Target, an Fe-S metabolism associated domain from Salinibacter ruber: MPATDTVSDRAQQIVDEFSLFDDWMSRYEYLIELGDDIPLLEEEKKTDENYVHGCQSDVWIETDLDEEERALCVQGDSNAKITKGLAALIIRVIDEQPPEAVANADFDFLDDIGLHEHLSSQRNNGLKAMIETVQERARET

Starting binder, a nanobody (VHH): QVQLVESGGGLVQAGGSLRLSCAASGFTSRIYIMYWYRQAPGKEREWVAAIAIKLGIEEYADSVKGRFTISRDNAKNTVYLQMNSLKPEDTAVYYCYVYDRHSYWGQGTQVTVSA

The site is largely helical and rich in acidic residues. Target Leu20, Phe21, Tyr30 and Leu34 offer nonpolar surface, bordered by Glu17, Glu29, Glu33 and Asp37, and the binder's CDR1 and CDR2 cover this region. CDR3 reaches toward target Asp5, Gln13 and Glu96. Residues are numbered sequentially along each chain, without an antibody scheme.

All structures are computed, and each outcome reflects how a structure prediction model rates the interface, with nothing measured. Each round modifies the incumbent, the best design so far.

## Round 1

Changing binder arginine 30 to tyrosine, leucine 55 to threonine and tyrosine 99 to isoleucine gives a design far inferior by the score. The variant cannot be placed reliably. Originally, binder Arg30 forms salt bridges with target Glu33 and Asp37, binder Leu55 lies against target Phe21, Glu29 and Tyr30, and binder Tyr99 hydrogen-bonds to target Asp5. All three loops change together, so the cause is unresolved.

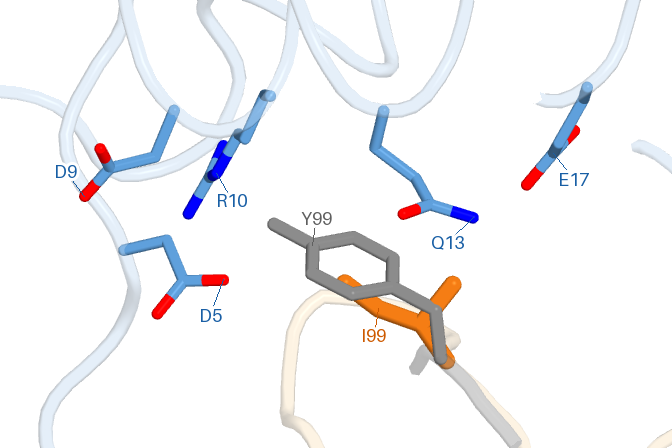
Binder tyrosine 99 to isoleucine near target Asp5 and Gln13, with the old side chain gray, the new one orange and target residues blue. Dashes in these pictures mark polar contacts in a single prediction; only those that persist from model to model count as bonds in the text.

## Round 2

With binder alanine 50 to valine and arginine 101 to tyrosine, the design is markedly inferior. Valine keeps the contact with target Leu20. Tyrosine rests on target Ile91 and Arg92, giving up the arginine's backbone hydrogen bond to target Asp5 and salt bridge with Glu96. Binder Tyr35 also leaves target Leu20, suggesting a shift in the pose.

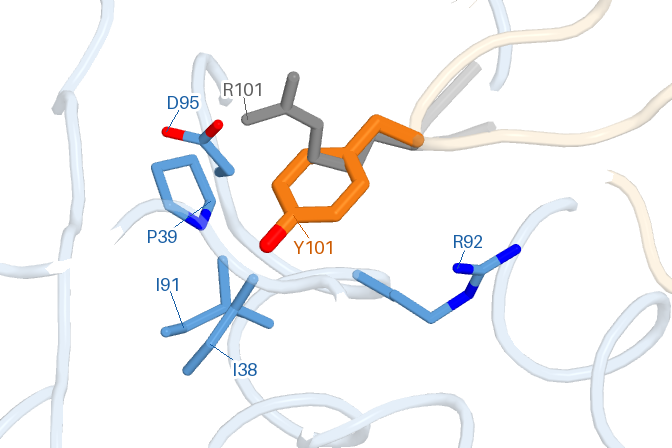
Binder arginine 101 to tyrosine near target Ile91 and Arg92, with the old binder superposed on the new pose.

## Round 3

Binder isoleucine 33 to tyrosine, glutamate 59 to isoleucine and tyrosine 104 to valine together prove far inferior. No dependable complex emerges. In the incumbent, binder Ile33 touches target Glu17 and Leu20, binder Glu59 touches target Leu20, and binder Tyr104 has no consistent contact. Any relief from removing the charge near target Asp22 may be outweighed by crowding at position 33.

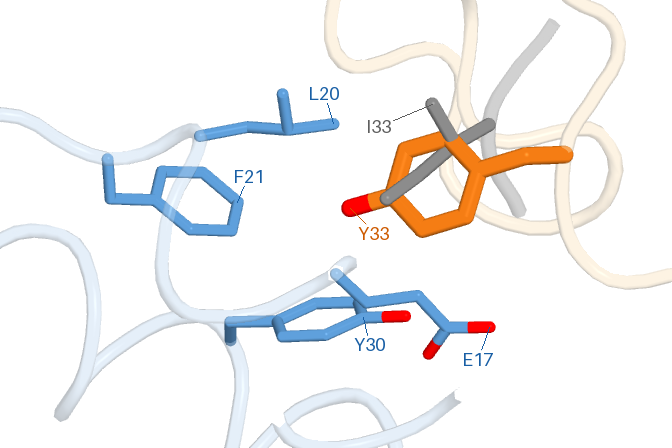
Binder isoleucine 33 to tyrosine beside target Glu17, Leu20, Phe21 and Tyr30.

## Round 4

Substituting binder tyrosine 32 to histidine, lysine 54 to arginine and histidine 102 to arginine yields a design superior by the score, and all three are carried forward. Histidine 32 preserves the packing on target Tyr30, Glu33, Leu34 and Asp37, while the hydrogen bond moves from Asp37 to Glu33. Binder Arg54 still lies on target Glu33, and position 102 trades contact with target Pro2 for a faint touch on Thr4 and Asp5.

Binder Ile33 gains target Tyr30, although binder Arg30 loses its bridge to target Glu33 and binder Arg101 its backbone bond to target Asp5. Added positive charge may suit the acidic surface, but no substitution is isolated.

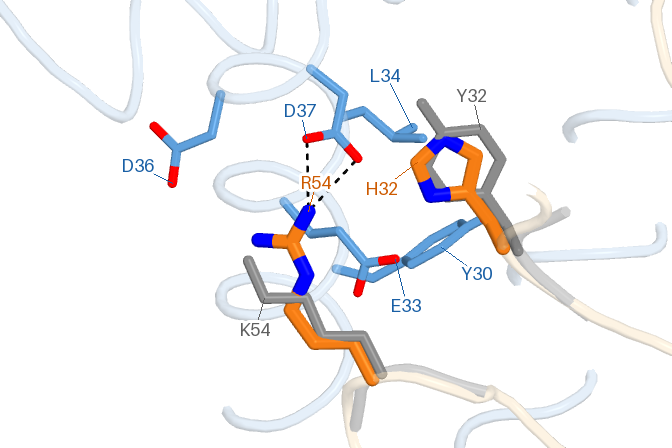
Binder tyrosine 32 to histidine and lysine 54 to arginine, with target Tyr30, Glu33, Leu34 and Asp37.

## Round 5

The pairing of binder isoleucine 33 to tryptophan and arginine 101 to leucine is strongly inferior, and its placement is uncertain. Binder Arg101 only grazes target Asp5 and Arg10, whereas binder Ile33 sits among target Glu17, Leu20 and Tyr30. The bulky indole is therefore the likelier problem.

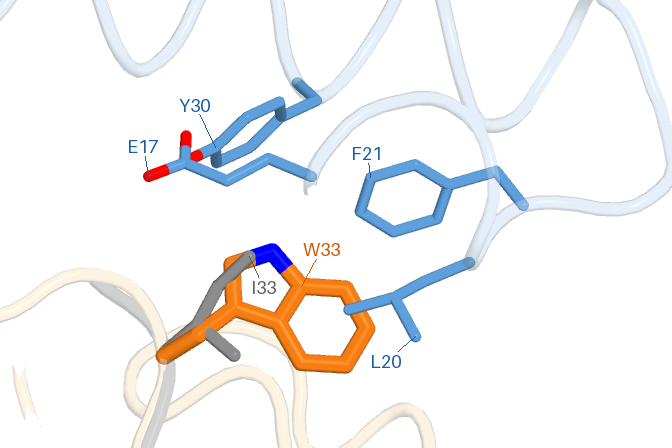
Binder isoleucine 33 to tryptophan near target Glu17, Leu20 and Tyr30, with the variant superposed on the earlier pose.

## Round 6

Binder arginine 54 to asparagine with arginine 101 to tyrosine is about equal by the score, so the incumbent stays. Asparagine maintains the contact with target Glu33. Tyrosine turns marginal contacts into packing on target Arg10 and a backbone hydrogen bond with Asp5. A gain there could be offset by the charge lost at position 54, or both may be neutral.

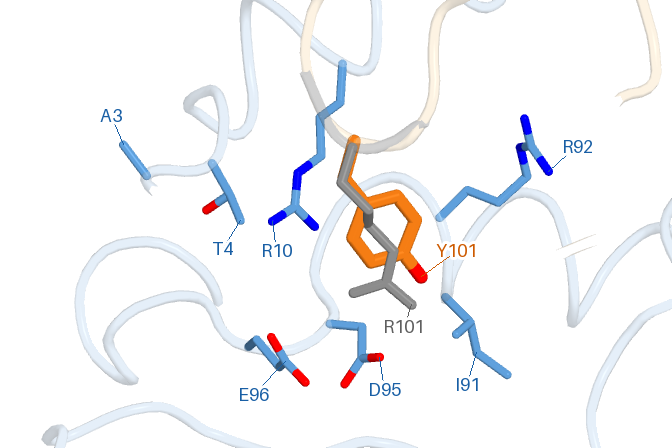
Binder arginine 101 to tyrosine among target Thr4, Arg10, Asp95 and Glu96.

## Round 7

Three substitutions, binder arginine 54 to histidine, leucine 55 to arginine and arginine 101 to glutamate, leave the design far inferior. Histidine stays on target Glu33, but position 55 abandons target Phe21, Glu29 and Tyr30 for Ile32, Glu33 and a salt bridge with Asp36. Binder Glu101 brings a like charge near target Glu96, and binder His32 loses target Glu33. The new salt bridge apparently cannot compensate for the lost packing and added repulsion.

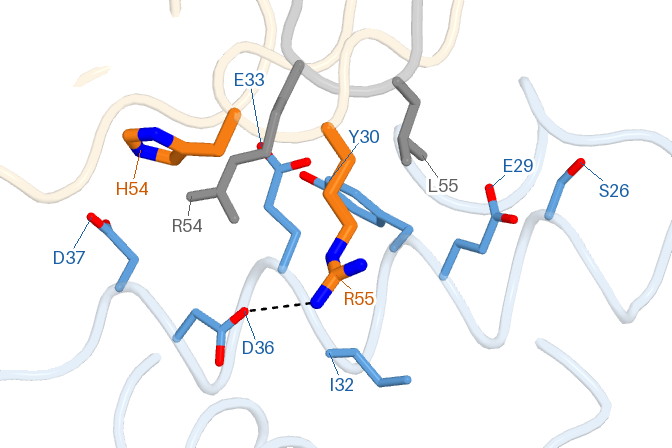
Binder leucine 55 to arginine and arginine 54 to histidine, with target Tyr30, Ile32, Glu33 and Asp36.

## Round 8

After binder isoleucine 57 to methionine, tyrosine 99 to arginine and arginine 102 to asparagine, the design is inferior by a wide margin. Methionine retains target Phe21, and position 102 remains peripheral. The clearest loss is at position 99, which keeps target Gln13 but neither packs against nor hydrogen-bonds to target Asp5.

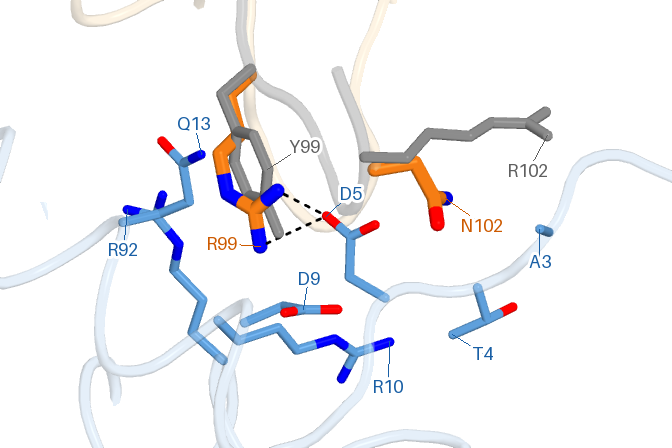
Binder tyrosine 99 to arginine and arginine 102 to asparagine near target Thr4, Asp5 and Gln13.

## Round 9

Binder histidine 32 to glutamate, arginine 54 to tyrosine and arginine 102 to histidine make a greatly inferior combination, with no trustworthy binding mode. Positions 32 and 54 both adjoin target Glu33 in the incumbent, and position 32 also touches Asp37. Adding a carboxylate there while removing two arginines plausibly works against the acidic surface.

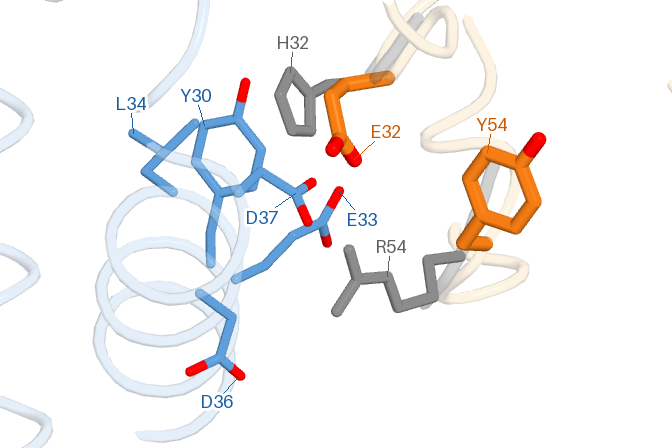
Binder histidine 32 to glutamate and arginine 54 to tyrosine near target Glu33 and Asp37, with the variant superposed on the earlier pose.

## Round 10

Combining binder arginine 54 to tyrosine with tyrosine 99 to arginine is inferior by the score. Position 54 stays against target Glu33. Binder Arg99 keeps target Gln13 and forms a salt bridge with Asp5, replacing the tyrosine's hydrogen bond and packing there. Charge pairing may be a poor replacement for the ring, though position 54 could equally be responsible.

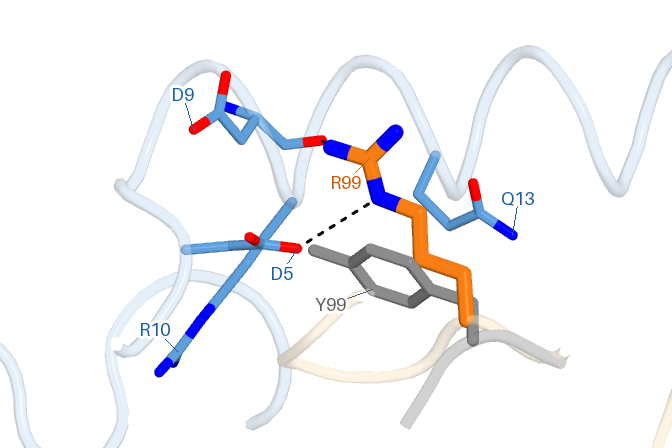
Binder tyrosine 99 to arginine with target Asp5, Asp9, Arg10 and Gln13.

## Round 11

Binder isoleucine 57 to valine and glutamate 59 to serine leave the score essentially unchanged, and neither is retained. Valine still covers target Phe21. Serine removes the like charge near target Asp22 but scarcely reaches Leu20, which the glutamate touches. These CDR2 positions appear tolerant of smaller residues.

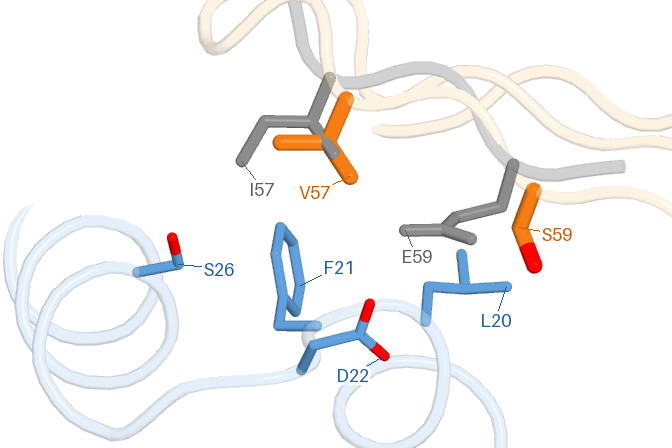
Binder isoleucine 57 to valine and glutamate 59 to serine beside target Leu20, Phe21 and Asp22.

## Round 12

A variant carrying binder alanine 50 to phenylalanine, leucine 55 to histidine and arginine 101 to valine is far inferior. Its orientation on the target is unresolved. A phenyl ring may not fit where alanine meets target Leu20, and histidine is more polar than the leucine lying on target Phe21 and Tyr30. Position 101 has little contact to lose.

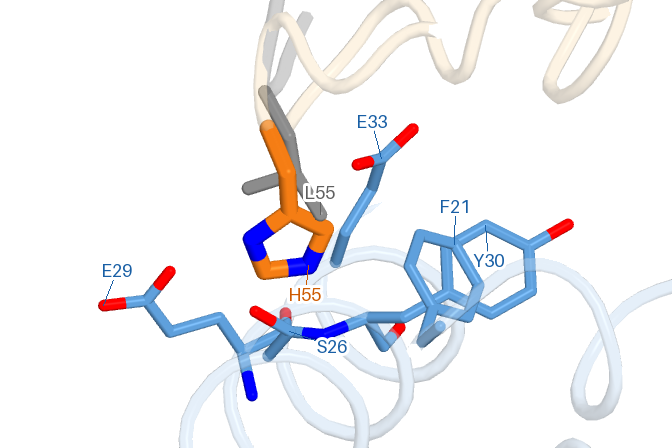
Binder leucine 55 to histidine near target Phe21, Glu29 and Tyr30, with the variant superposed on the earlier pose.

## Round 13

Binder isoleucine 33 to alanine together with alanine 50 to serine is sharply inferior, with no credible placement. Both original residues touch target Leu20. Shortening one and making the other polar probably strips that leucine of its nonpolar cover.

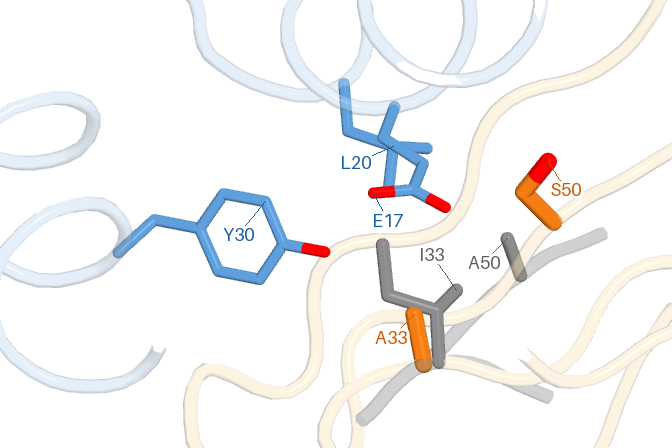
Binder isoleucine 33 to alanine and alanine 50 to serine around target Glu17, Leu20 and Tyr30.

## Round 14

Changing binder arginine 30 to proline and arginine 101 to tyrosine produces a superior design, which becomes the incumbent. Proline keeps contact with target Asp37 without the salt bridge. Tyrosine, replacing a barely engaged arginine, lies against target Thr4, Arg10, Asp95 and Glu96, hydrogen-bonds to Asp95 and pairs its backbone with that of Asp5.

Binder Tyr35 gains a hydrogen bond to target Gln13, and target Asp37 now forms a hydrogen bond with binder His32, in place of Glu33, and a salt bridge with binder Arg54. The tyrosine's contacts offer an explanation, but the same substitution brings no gain in rounds 2 and 6, so its benefit may depend on its partners.

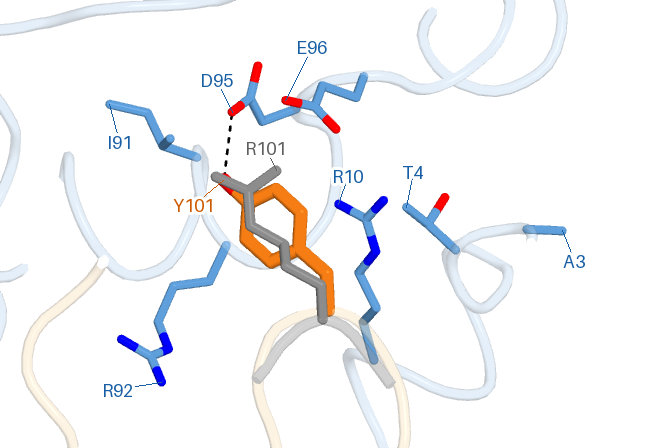
Binder arginine 101 to tyrosine with target Thr4, Arg10, Asp95 and Glu96.

## Round 15

With binder tyrosine 35 to lysine and arginine 54 to tyrosine, the result is inferior by the score. Lysine only brushes target Gln13 and Asp16, losing the hydrogen bond to Gln13, although binder Tyr97 supplies another. Position 54 keeps target Glu33 but forfeits the bridge to Asp37. Either loss could matter.

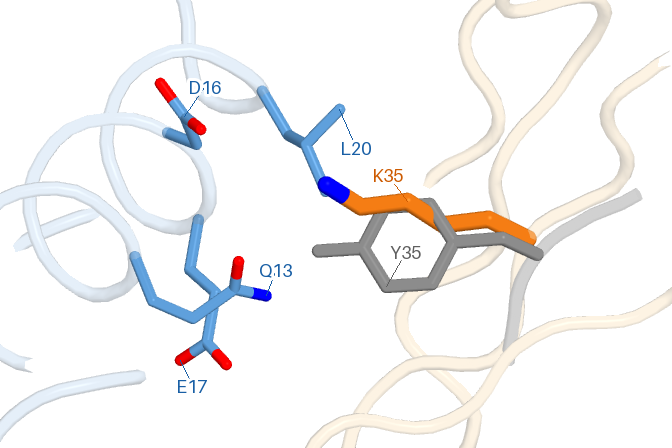
Binder tyrosine 35 to lysine near target Gln13 and Asp16.

## Round 16

Binder histidine 32 to lysine, arginine 54 to tyrosine and tyrosine 101 to arginine are jointly inferior. Lysine preserves the histidine's packing and forms a salt bridge with target Asp37 as position 54 loses its own. Binder Arg101 pairs with target Asp95 but gives up the tyrosine's broad packing and backbone bond. Here, too, new charge pairs do not seem to offset lost contacts.

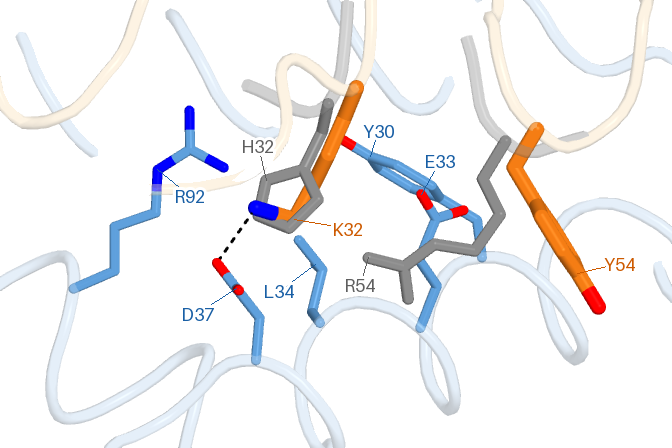
Binder histidine 32 to lysine and arginine 54 to tyrosine, with target Tyr30, Glu33 and Asp37.

## Round 17

Substituting binder isoleucine 33 to tyrosine, tyrosine 99 to threonine and arginine 102 to asparagine is far inferior by the score. Binder Tyr33 adds target Phe21 and a hydrogen bond to the backbone of Glu17, but binder Ala50 leaves target Leu20 and binder Leu55 leaves target Glu29. Threonine keeps target Gln13 and loses Asp5, whose backbone now bonds to binder Asn102. The larger residue at position 33 may displace its neighbors.

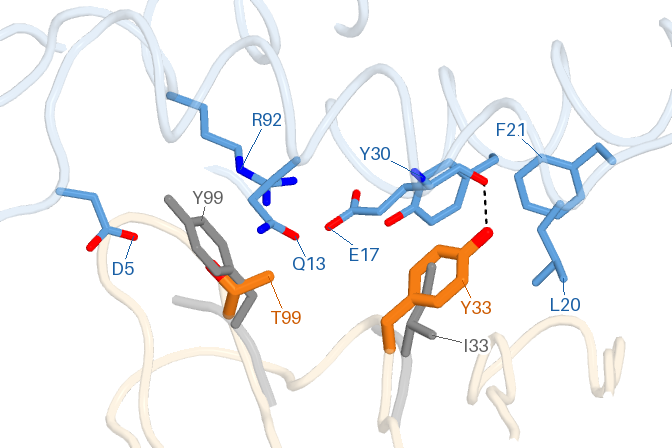
Binder isoleucine 33 to tyrosine and tyrosine 99 to threonine, with target Asp5, Gln13, Glu17 and Leu20.

## Final design and site preferences

The best design is that of round 14, far superior to the start by the score and with a confidently predicted interface. It differs from the start at binder Pro30, His32, Arg54, Tyr101 and Arg102.

Final sequence: QVQLVESGGGLVQAGGSLRLSCAASGFTSPIHIMYWYRQAPGKEREWVAAIAIRLGIEEYADSVKGRFTISRDNAKNTVYLQMNSLKPEDTAVYYCYVYDYRSYWGQGTQVTVSA

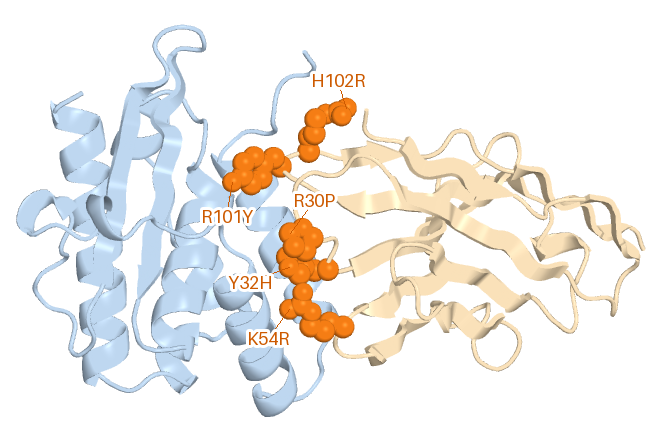
The final complex, with the target pale blue, the binder pale orange and side chains that differ from the start as orange spheres.

Because substitutions always come in groups, preferences at single positions are inferences. The predictions favor compact nonpolar residues over target Leu20, Phe21 and Tyr30, namely binder Ile33, Ala50 and Leu55. Every variant altering one of these is far inferior, while binder positions 57 and 59 accept smaller residues.

Against target Glu33 and Asp37, the predictions favor binder His32 for packing and hydrogen bonding, and Arg54 for charge pairing, with proline acceptable at position 30. Toward target Asp5, Arg10, Gln13 and Asp95, they favor tyrosines at binder positions 35, 99 and, in this setting, 101, each supplying a hydrogen bond.

They disfavor enlarging or truncating binder residues 33 and 50, placing glutamate at 32 or 101, using tyrosine at 54, and exchanging well-packed side chains for salt bridges.